Student: The target is an NlpC/P60 domain-containing protein from Veillonellaceae: MRQMMHRLLVFSLLFSAVVMPAGAYNIGDRGVQVMKIQKQLVKYGYPIGTDGIYGSETARAVQRFQADKGLDIDGIVDSKTYKKLLGSSMPKNEAKRAEKAKSKTVAMKTKYPSSRNYTEYSKIKKFTSHDVIGDRLVSTANKYVGVPYVFGGNTPSGFDCSGFTRYVFSHNGINLPRMADEQYRIGSAVSRSELIPGDLVFFSTYEPGASHAGIYVGDNQFISATSSGGIRVDSMDSGYWASRYVGAKRVR

The starting design is a 93-residue minibinder: MLTESMTELYKYLKKKGNKKAVKLLKKVAKLMEERDEDFYEEVDEPLDMILKLVEKDKEALEKTQKNINAIQKVIKDDKLDEFKDFLKKMANK

Predicted complex (target, then binder):
């Protein structure tokens, strides 16, 4: 009873949101079209949730896609962004909404400043979408979300934390040591502010030093094999993970 | 399945005299009983510590892994309930 009523209410709200004045898809939008946008962003290699809720995670992925495709970087899916992303024209009502949202966003100055020199713009493009190996590492890792934690595990039947990172990297041509603390000793040190998708991130959990390893996926999130949840995406900003953060390594 | 796996692991660890692992398993049990959404990550640490303490005892490892599997299922079900509650909250707005 509750489950059926909950789903009917959610569909009604999502349908009502679609009936709202036509424009663009932006933060706060919900529904089937938002889910389609999210699925296409994942297909392009932007690791985000596909829950049909246009949040800041979705907006950042849209900004990265826009930067990569030479569009205005505003985090809003207008008719141009929609066509580039989904390959079809946005419905006429949605196109009107998209134009209105663009006007608001220009006033907010959400795209990269026009006064940025070319070198700074190049760093932003490189950071968002030019690390092909990092993007492949994240794409590989996401395939295993929900795989159970198995002590000593190093296959898709079950992983431990460093077995997971080693497996993902080996399938992308990079050999890691077996243990998390050994993985922490290789590669180039990466500061928290310089993290990009595919970097290894390390935490001090059940013992001092780098005892837990994961793969950074962007937006202060990482994917790892957790004993309670298997392969799971967590926030580095949670109280638990933030207080245990040790550092990061770039191995590529 | 959770109660059975915890009881089996507890009895084995106590029989072996592994006081540290027994204390950690009691902490796991308390965290699972409370199961506040804010504390779900907190259960990982004592589980991993138990695994480290028993890494050379194959039977303890197998029992601990059974317990981990049961815990993963409970946490997965709680996350589904959390998502259902989120959808309900949004429907009421």

How does it sit?

Tutor: Every structure and effect on binding here is computed rather than measured. The binder's third and fourth helices face the target. On helix 3, Asp44 hydrogen-bonds to target Ser227 and Ser228 and pairs with target Arg232, while Glu45 pairs with target Arg244. On helix 4, Gln65 hydrogen-bonds to the backbone of target Tyr149 and Phe151.

Student: On helix 3, Met49 rests on target Tyr206, and Leu51 on target Tyr149 and Phe151. Can I order glutamate in place of Met49 and serine in place of Leu51 without losing binding?

Tutor: Yes, predicted binding holds steady, so the starting design remains the current lead. Glu49 only grazes target Tyr206 and Ser51 keeps target Phe151. The binder shifts, and new contacts elsewhere may compensate.

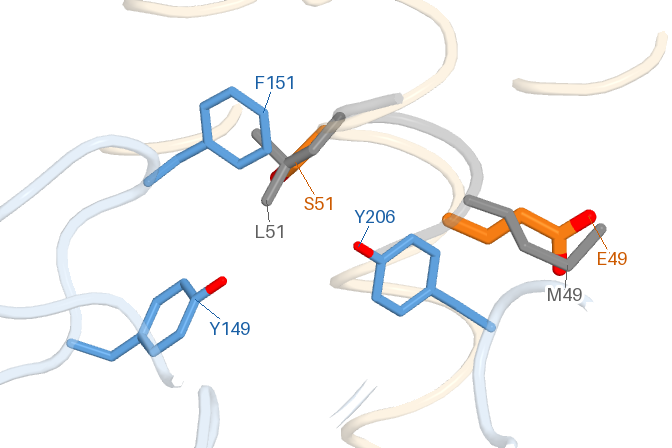
Ser51 and Glu49 near target Tyr149, Phe151 and Tyr206, with old side chains gray, new ones orange and target residues blue. These views use one predicted model apiece and draw its polar contacts as dashes; the text follows the consensus of the predictions, so the two can differ.

Student: Loop residue Arg35 has no lasting target contact, and Tyr40 on helix 3 brushes target Ser228. Any benefit from glutamate in place of Arg35 and glutamine in place of Tyr40?

Tutor: Yes, a predicted benefit, and both carry forward. In a shifted pose, Gln40 makes a backbone hydrogen bond with target Ser228 and lies against target Arg232, while Glu41 bonds to target Ser238 and Trp241. The slimmer glutamine may fit better, though neither mutation is tested alone.

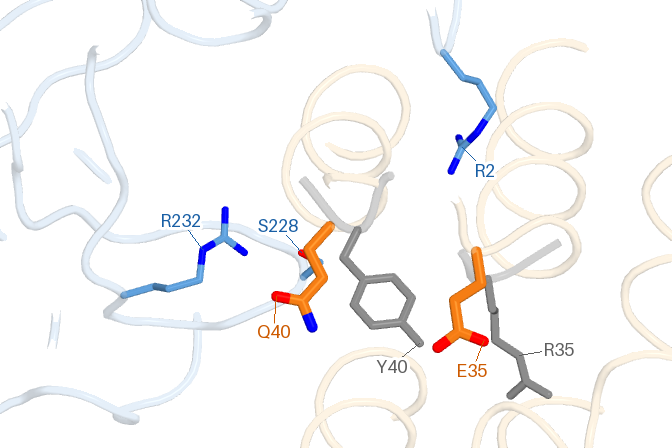
Gln40 and Glu35 with target Ser228 and Arg232, the old binder overlaid on the new pose.

Student: Glu41 also sits near target Asp234, a like charge; loop residues Glu35 and Asp38 lack steady contacts. Would tyrosine in place of all three be a gain or a loss?

Tutor: Neither, as modelled, so the current lead stays. Tyr41 touches target Tyr240 but gives up the hydrogen bonds, perhaps offsetting any relief from repulsion. Tyr38 skims target Met4.

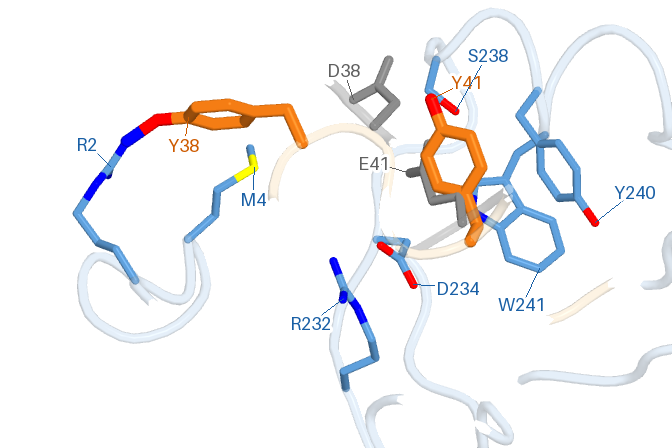
Tyr41 and Tyr38 with target Met4, Asp234, Tyr240 and Trp241.

Student: Asp48 on helix 3 touches target Tyr206 and hydrogen-bonds to target Ser227. With methionine in its place, plus arginine in place of Glu35 and glycine in place of Asp36, both off the interface, would the variant bind less well?

Tutor: No, it is predicted to bind better and becomes the current lead. Met48 lies against target Tyr149 and Tyr206. A flexible nonpolar chain plausibly suits those rings better than a carboxylate, though the loop mutations may contribute.

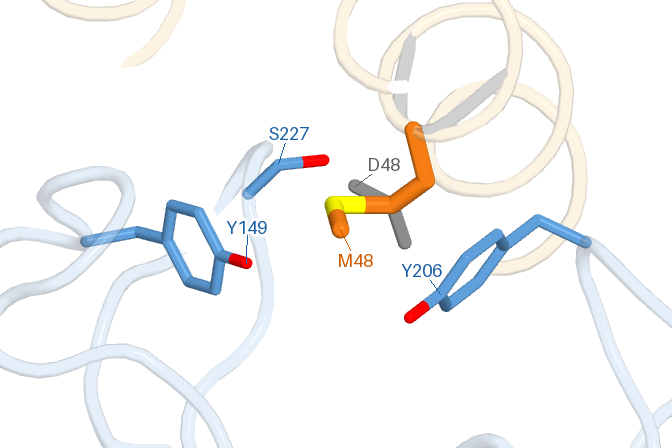
Met48 with target Tyr149, Tyr206 and Ser227, the old binder overlaid on the new pose.

Student: Glu41 leans on target Tyr240 and Trp241; Asp38 and helix 2's Lys27 have no steady partner. Does glutamine in place of Glu41, with histidine for Asp38 and arginine for Lys27, sacrifice strength?

Tutor: No, computed strength is preserved, and the current lead stands. Gln41 gains a backbone hydrogen bond with target Tyr240, which His38 also touches. Binder Gln72 loses its bond to target Ser227, possibly cancelling the gain.

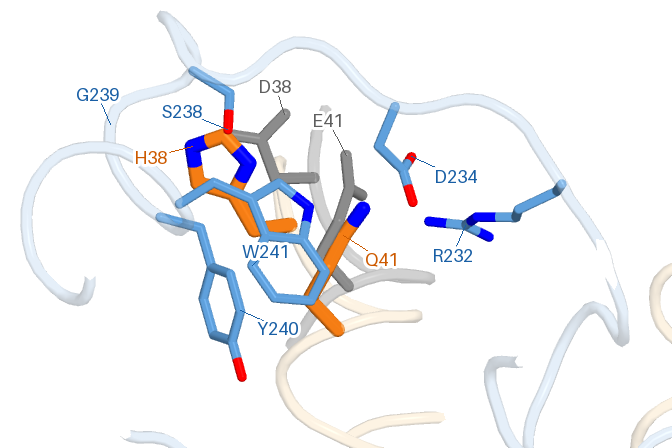
Gln41 and His38 with target Asp234, Tyr240 and Trp241.

Student: Met48 touches the two target tyrosines, and Gln65 holds the target backbone. Can I safely order tyrosine in place of Met48 and leucine in place of Gln65?

Tutor: No, predicted binding drops sharply, and no reliable placement emerges. Leucine cannot make glutamine's side-chain hydrogen bonds, but tyrosine's bulk could also be responsible.

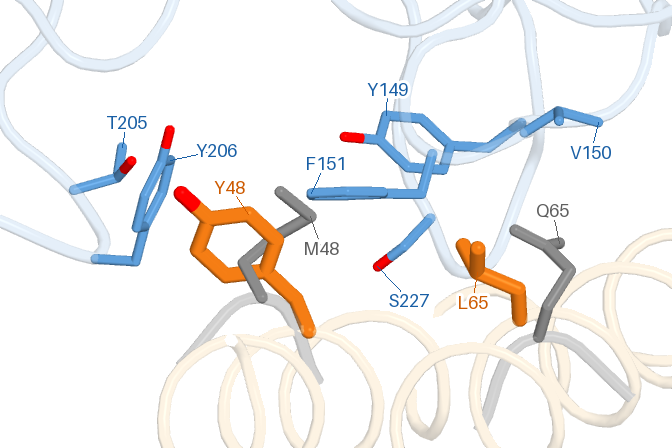
Tyr48 and Leu65 laid onto the earlier pose, with target Tyr149, Phe151 and Tyr206.

Student: Any benefit from tyrosine in place of that same Gln65, with arginine in place of Lys52, which grazes target Glu207 from helix 3?

Tutor: None. It's a large predicted liability, with the pose uncertain. Two variants replacing Gln65 now fare badly, suggesting its bonds to the target backbone matter.

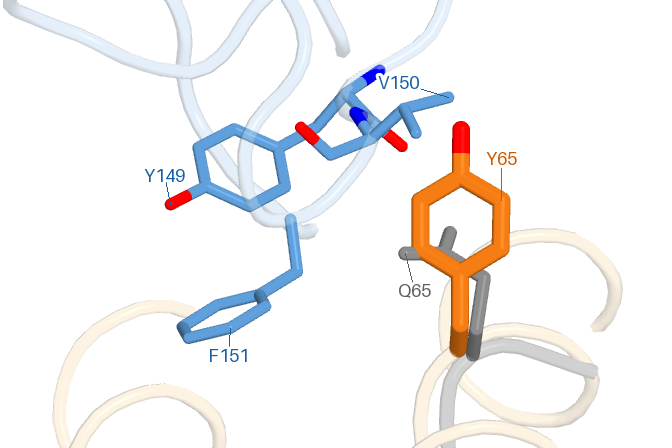
Tyr65 laid onto the earlier pose, with target Tyr149, Val150 and Phe151.

Student: Asp38 has no steady contact, and Met49 rests on target Tyr206. Is asparagine in place of Asp38 with lysine in place of Met49 a gain or a loss?

Tutor: A predicted loss. Lys49 still meets that ring and Asn38 stays free, so the contacts don't explain it.

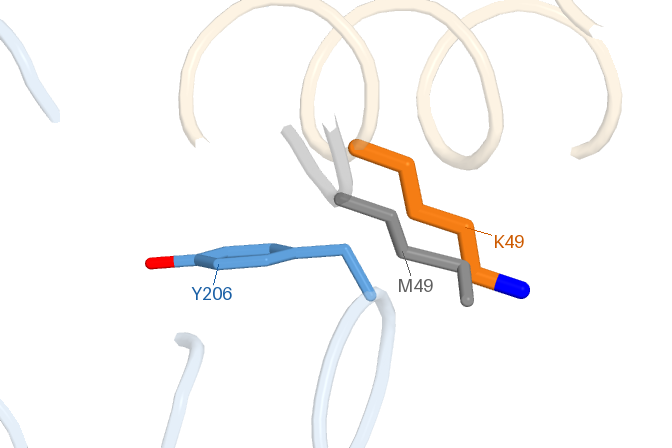
Lys49 beside target Tyr206.

Student: On helix 3, Leu47 touches target Ser227, Met49 target Tyr206, and Lys52, faintly, target Glu207. Would phenylalanine, arginine and leucine in their respective places bind less well?

Tutor: Yes, far less well in the prediction, with no dependable pose. Phenylalanine might crowd the target's serine loop, but the three effects can't be separated.

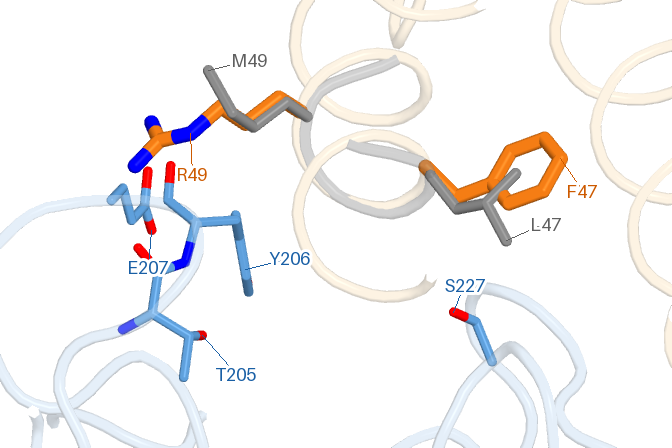
Arg49 and Phe47 laid onto the earlier pose, with target Tyr206 and Ser227.

Student: Leu51 sits against target Phe151. Does isoleucine in its place, with asparagine in place of the unengaged Asp38, sacrifice strength?

Tutor: Yes, modelled strength falls, although Ile51 keeps that contact. Isoleucine's branching may suit the helix less, or Asn38, shared with another weaker variant, may be costly.

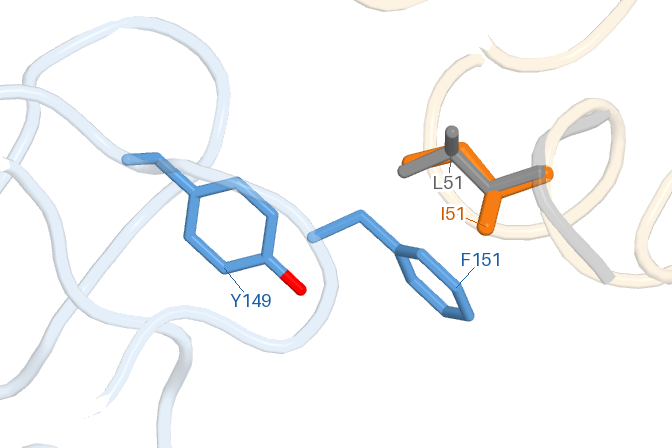
Ile51 with target Tyr149 and Phe151.

Student: Asp44 bonds to target Ser227, Ser228 and Arg232, and Leu47 adjoins target Ser227. Can I order alanine in place of Asp44 and lysine in place of Leu47 without worry?

Tutor: No, expected binding falls steeply, and the binder can't be placed with confidence. Losing aspartate's polar network is a likely cause, though lysine may add harm.

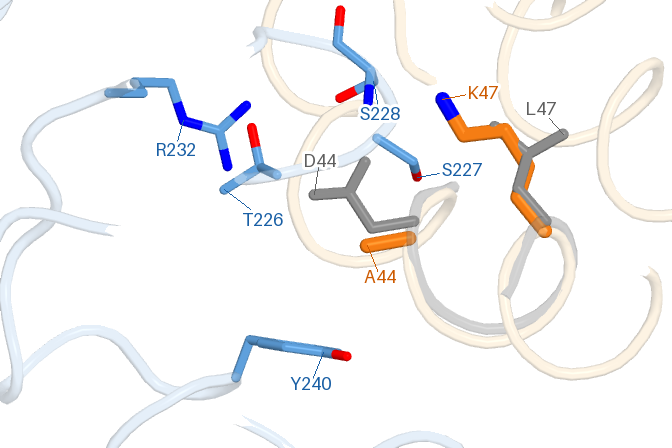
Ala44 and Lys47 laid onto the earlier pose, with target Ser227, Ser228 and Arg232.

Student: Met48 meets target Tyr149 and Tyr206, and Leu51 target Phe151. Any benefit from tyrosine in place of Met48 and phenylalanine in place of Leu51?

Tutor: None, it's a major computed liability. Those contacts persist, and Phe51 adds target Tyr149, so lost packing partners don't explain it. Rigid rings may fit this aromatic patch awkwardly.

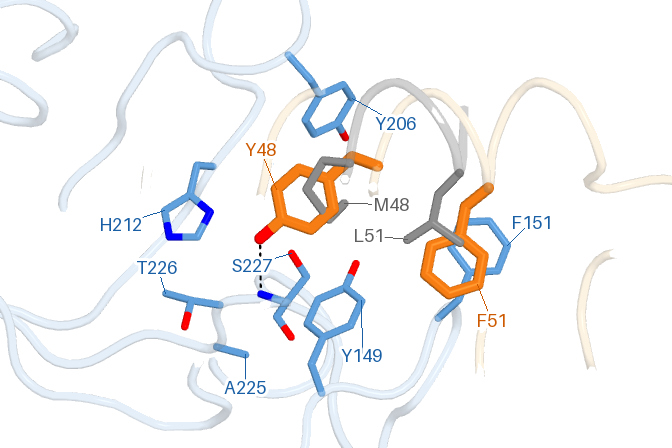
Tyr48 and Phe51 with target Tyr149, Phe151 and Tyr206.

Student: Take glycine in place of Asp44, at the target's serine loop, and valine in place of Met48, at its tyrosines. Gain or loss?

Tutor: A modelled loss. Gly44 has only a backbone hydrogen bond with target Ser227, and Val48 reaches target Tyr206 but not Tyr149. Both replacements are probably too short.

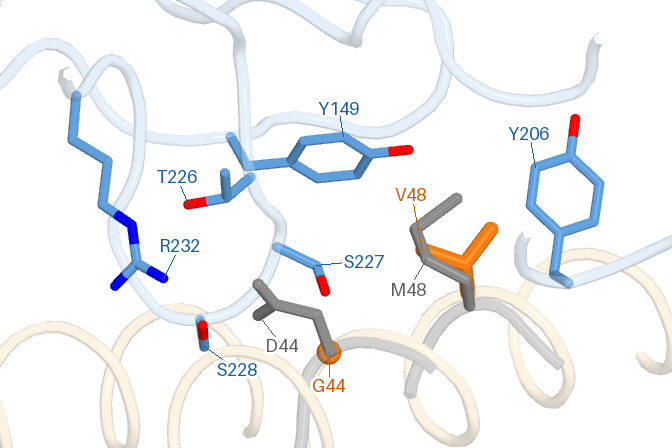
Gly44 and Val48 with target Tyr149, Tyr206, Ser227 and Arg232.

Student: Pro46 in helix 3 has no steady target contact, and Met49 touches target Tyr206. Would serine in place of Pro46 with lysine in place of Met49 bind less well?

Tutor: No, it is predicted to bind better, making it the current lead. Lys49 keeps the ring contact, Ser46 stays free, and Glu41 gains a salt bridge with target Arg232. Since Lys49 also appears in a weaker variant, removing a helix-distorting proline may be what helps.

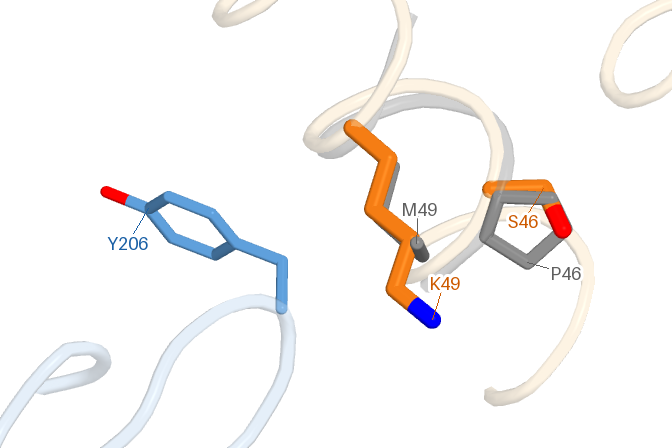
Lys49 and Ser46 with target Tyr206.

Student: Does alanine in place of that free Ser46, with aspartate in place of Met48 at the target tyrosines, sacrifice strength?

Tutor: Yes, predicted strength is sacrificed. In a different pose, Ala46 touches target Tyr206, while Asp48 hydrogen-bonds to target Tyr149 and Gly152 but approaches target Asp160. Repulsion and the loss of methionine's packing may outweigh those bonds.

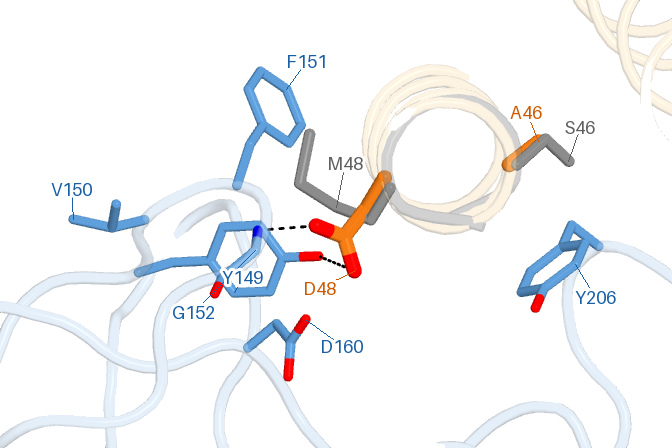
Asp48 and Ala46 with target Tyr149, Asp160 and Tyr206, the old binder overlaid on the new pose.

Student: Asp44 holds the target's serines and Arg232, while Asn69 on helix 4 brushes target Tyr149. Can I order threonine in place of Asp44 and tryptophan in place of Asn69 without losing binding?

Tutor: No, computed binding drops greatly. Thr44 still bonds to both serines but lacks the salt bridge, and Trp69 meets target Val150. The charge probably matters, though tryptophan may share the blame.

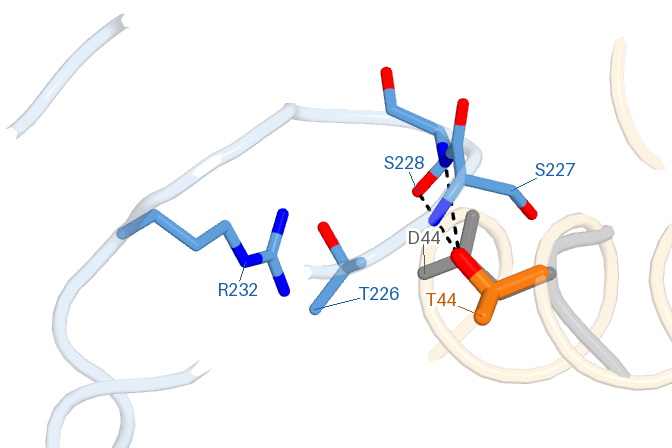
Thr44 with target Thr226, Ser227, Ser228 and Arg232.

Student: Which design comes out best?

Tutor: The one carrying Gly36, Gln40, Ser46, Met48 and Lys49, with Arg35 restored. It is predicted to bind far better than the start, with a confidently modelled interface: MLTESMTELYKYLKKKGNKKAVKLLKKVAKLMEERGEDFQEEVDESLMKILKLVEKDKEALEKTQKNINAIQKVIKDDKLDEFKDFLKKMANK

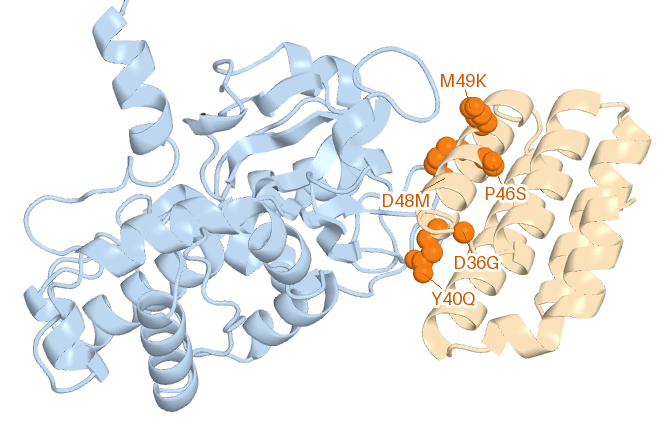
The final complex, target pale blue and binder pale orange, with side chains that differ from the start as orange spheres.

Student: What does this target want from a binder?

Tutor: The predictions favor aspartate at binder position 44 for target Ser227, Ser228 and Arg232, with Gln40 and Glu41 also engaging that arginine and Glu45 pairing with target Arg244. They favor flexible methionine at 48 against target Tyr149 and Tyr206, leucine at 51 on target Phe151, glutamine at 65 for the target backbone, and a third helix without proline. Because the mutations come in groups, each preference is an inference. They argue against uncharged replacements at 44, an acid at 48, paired aromatic rings at 48 and 51, and leucine or tyrosine at 65.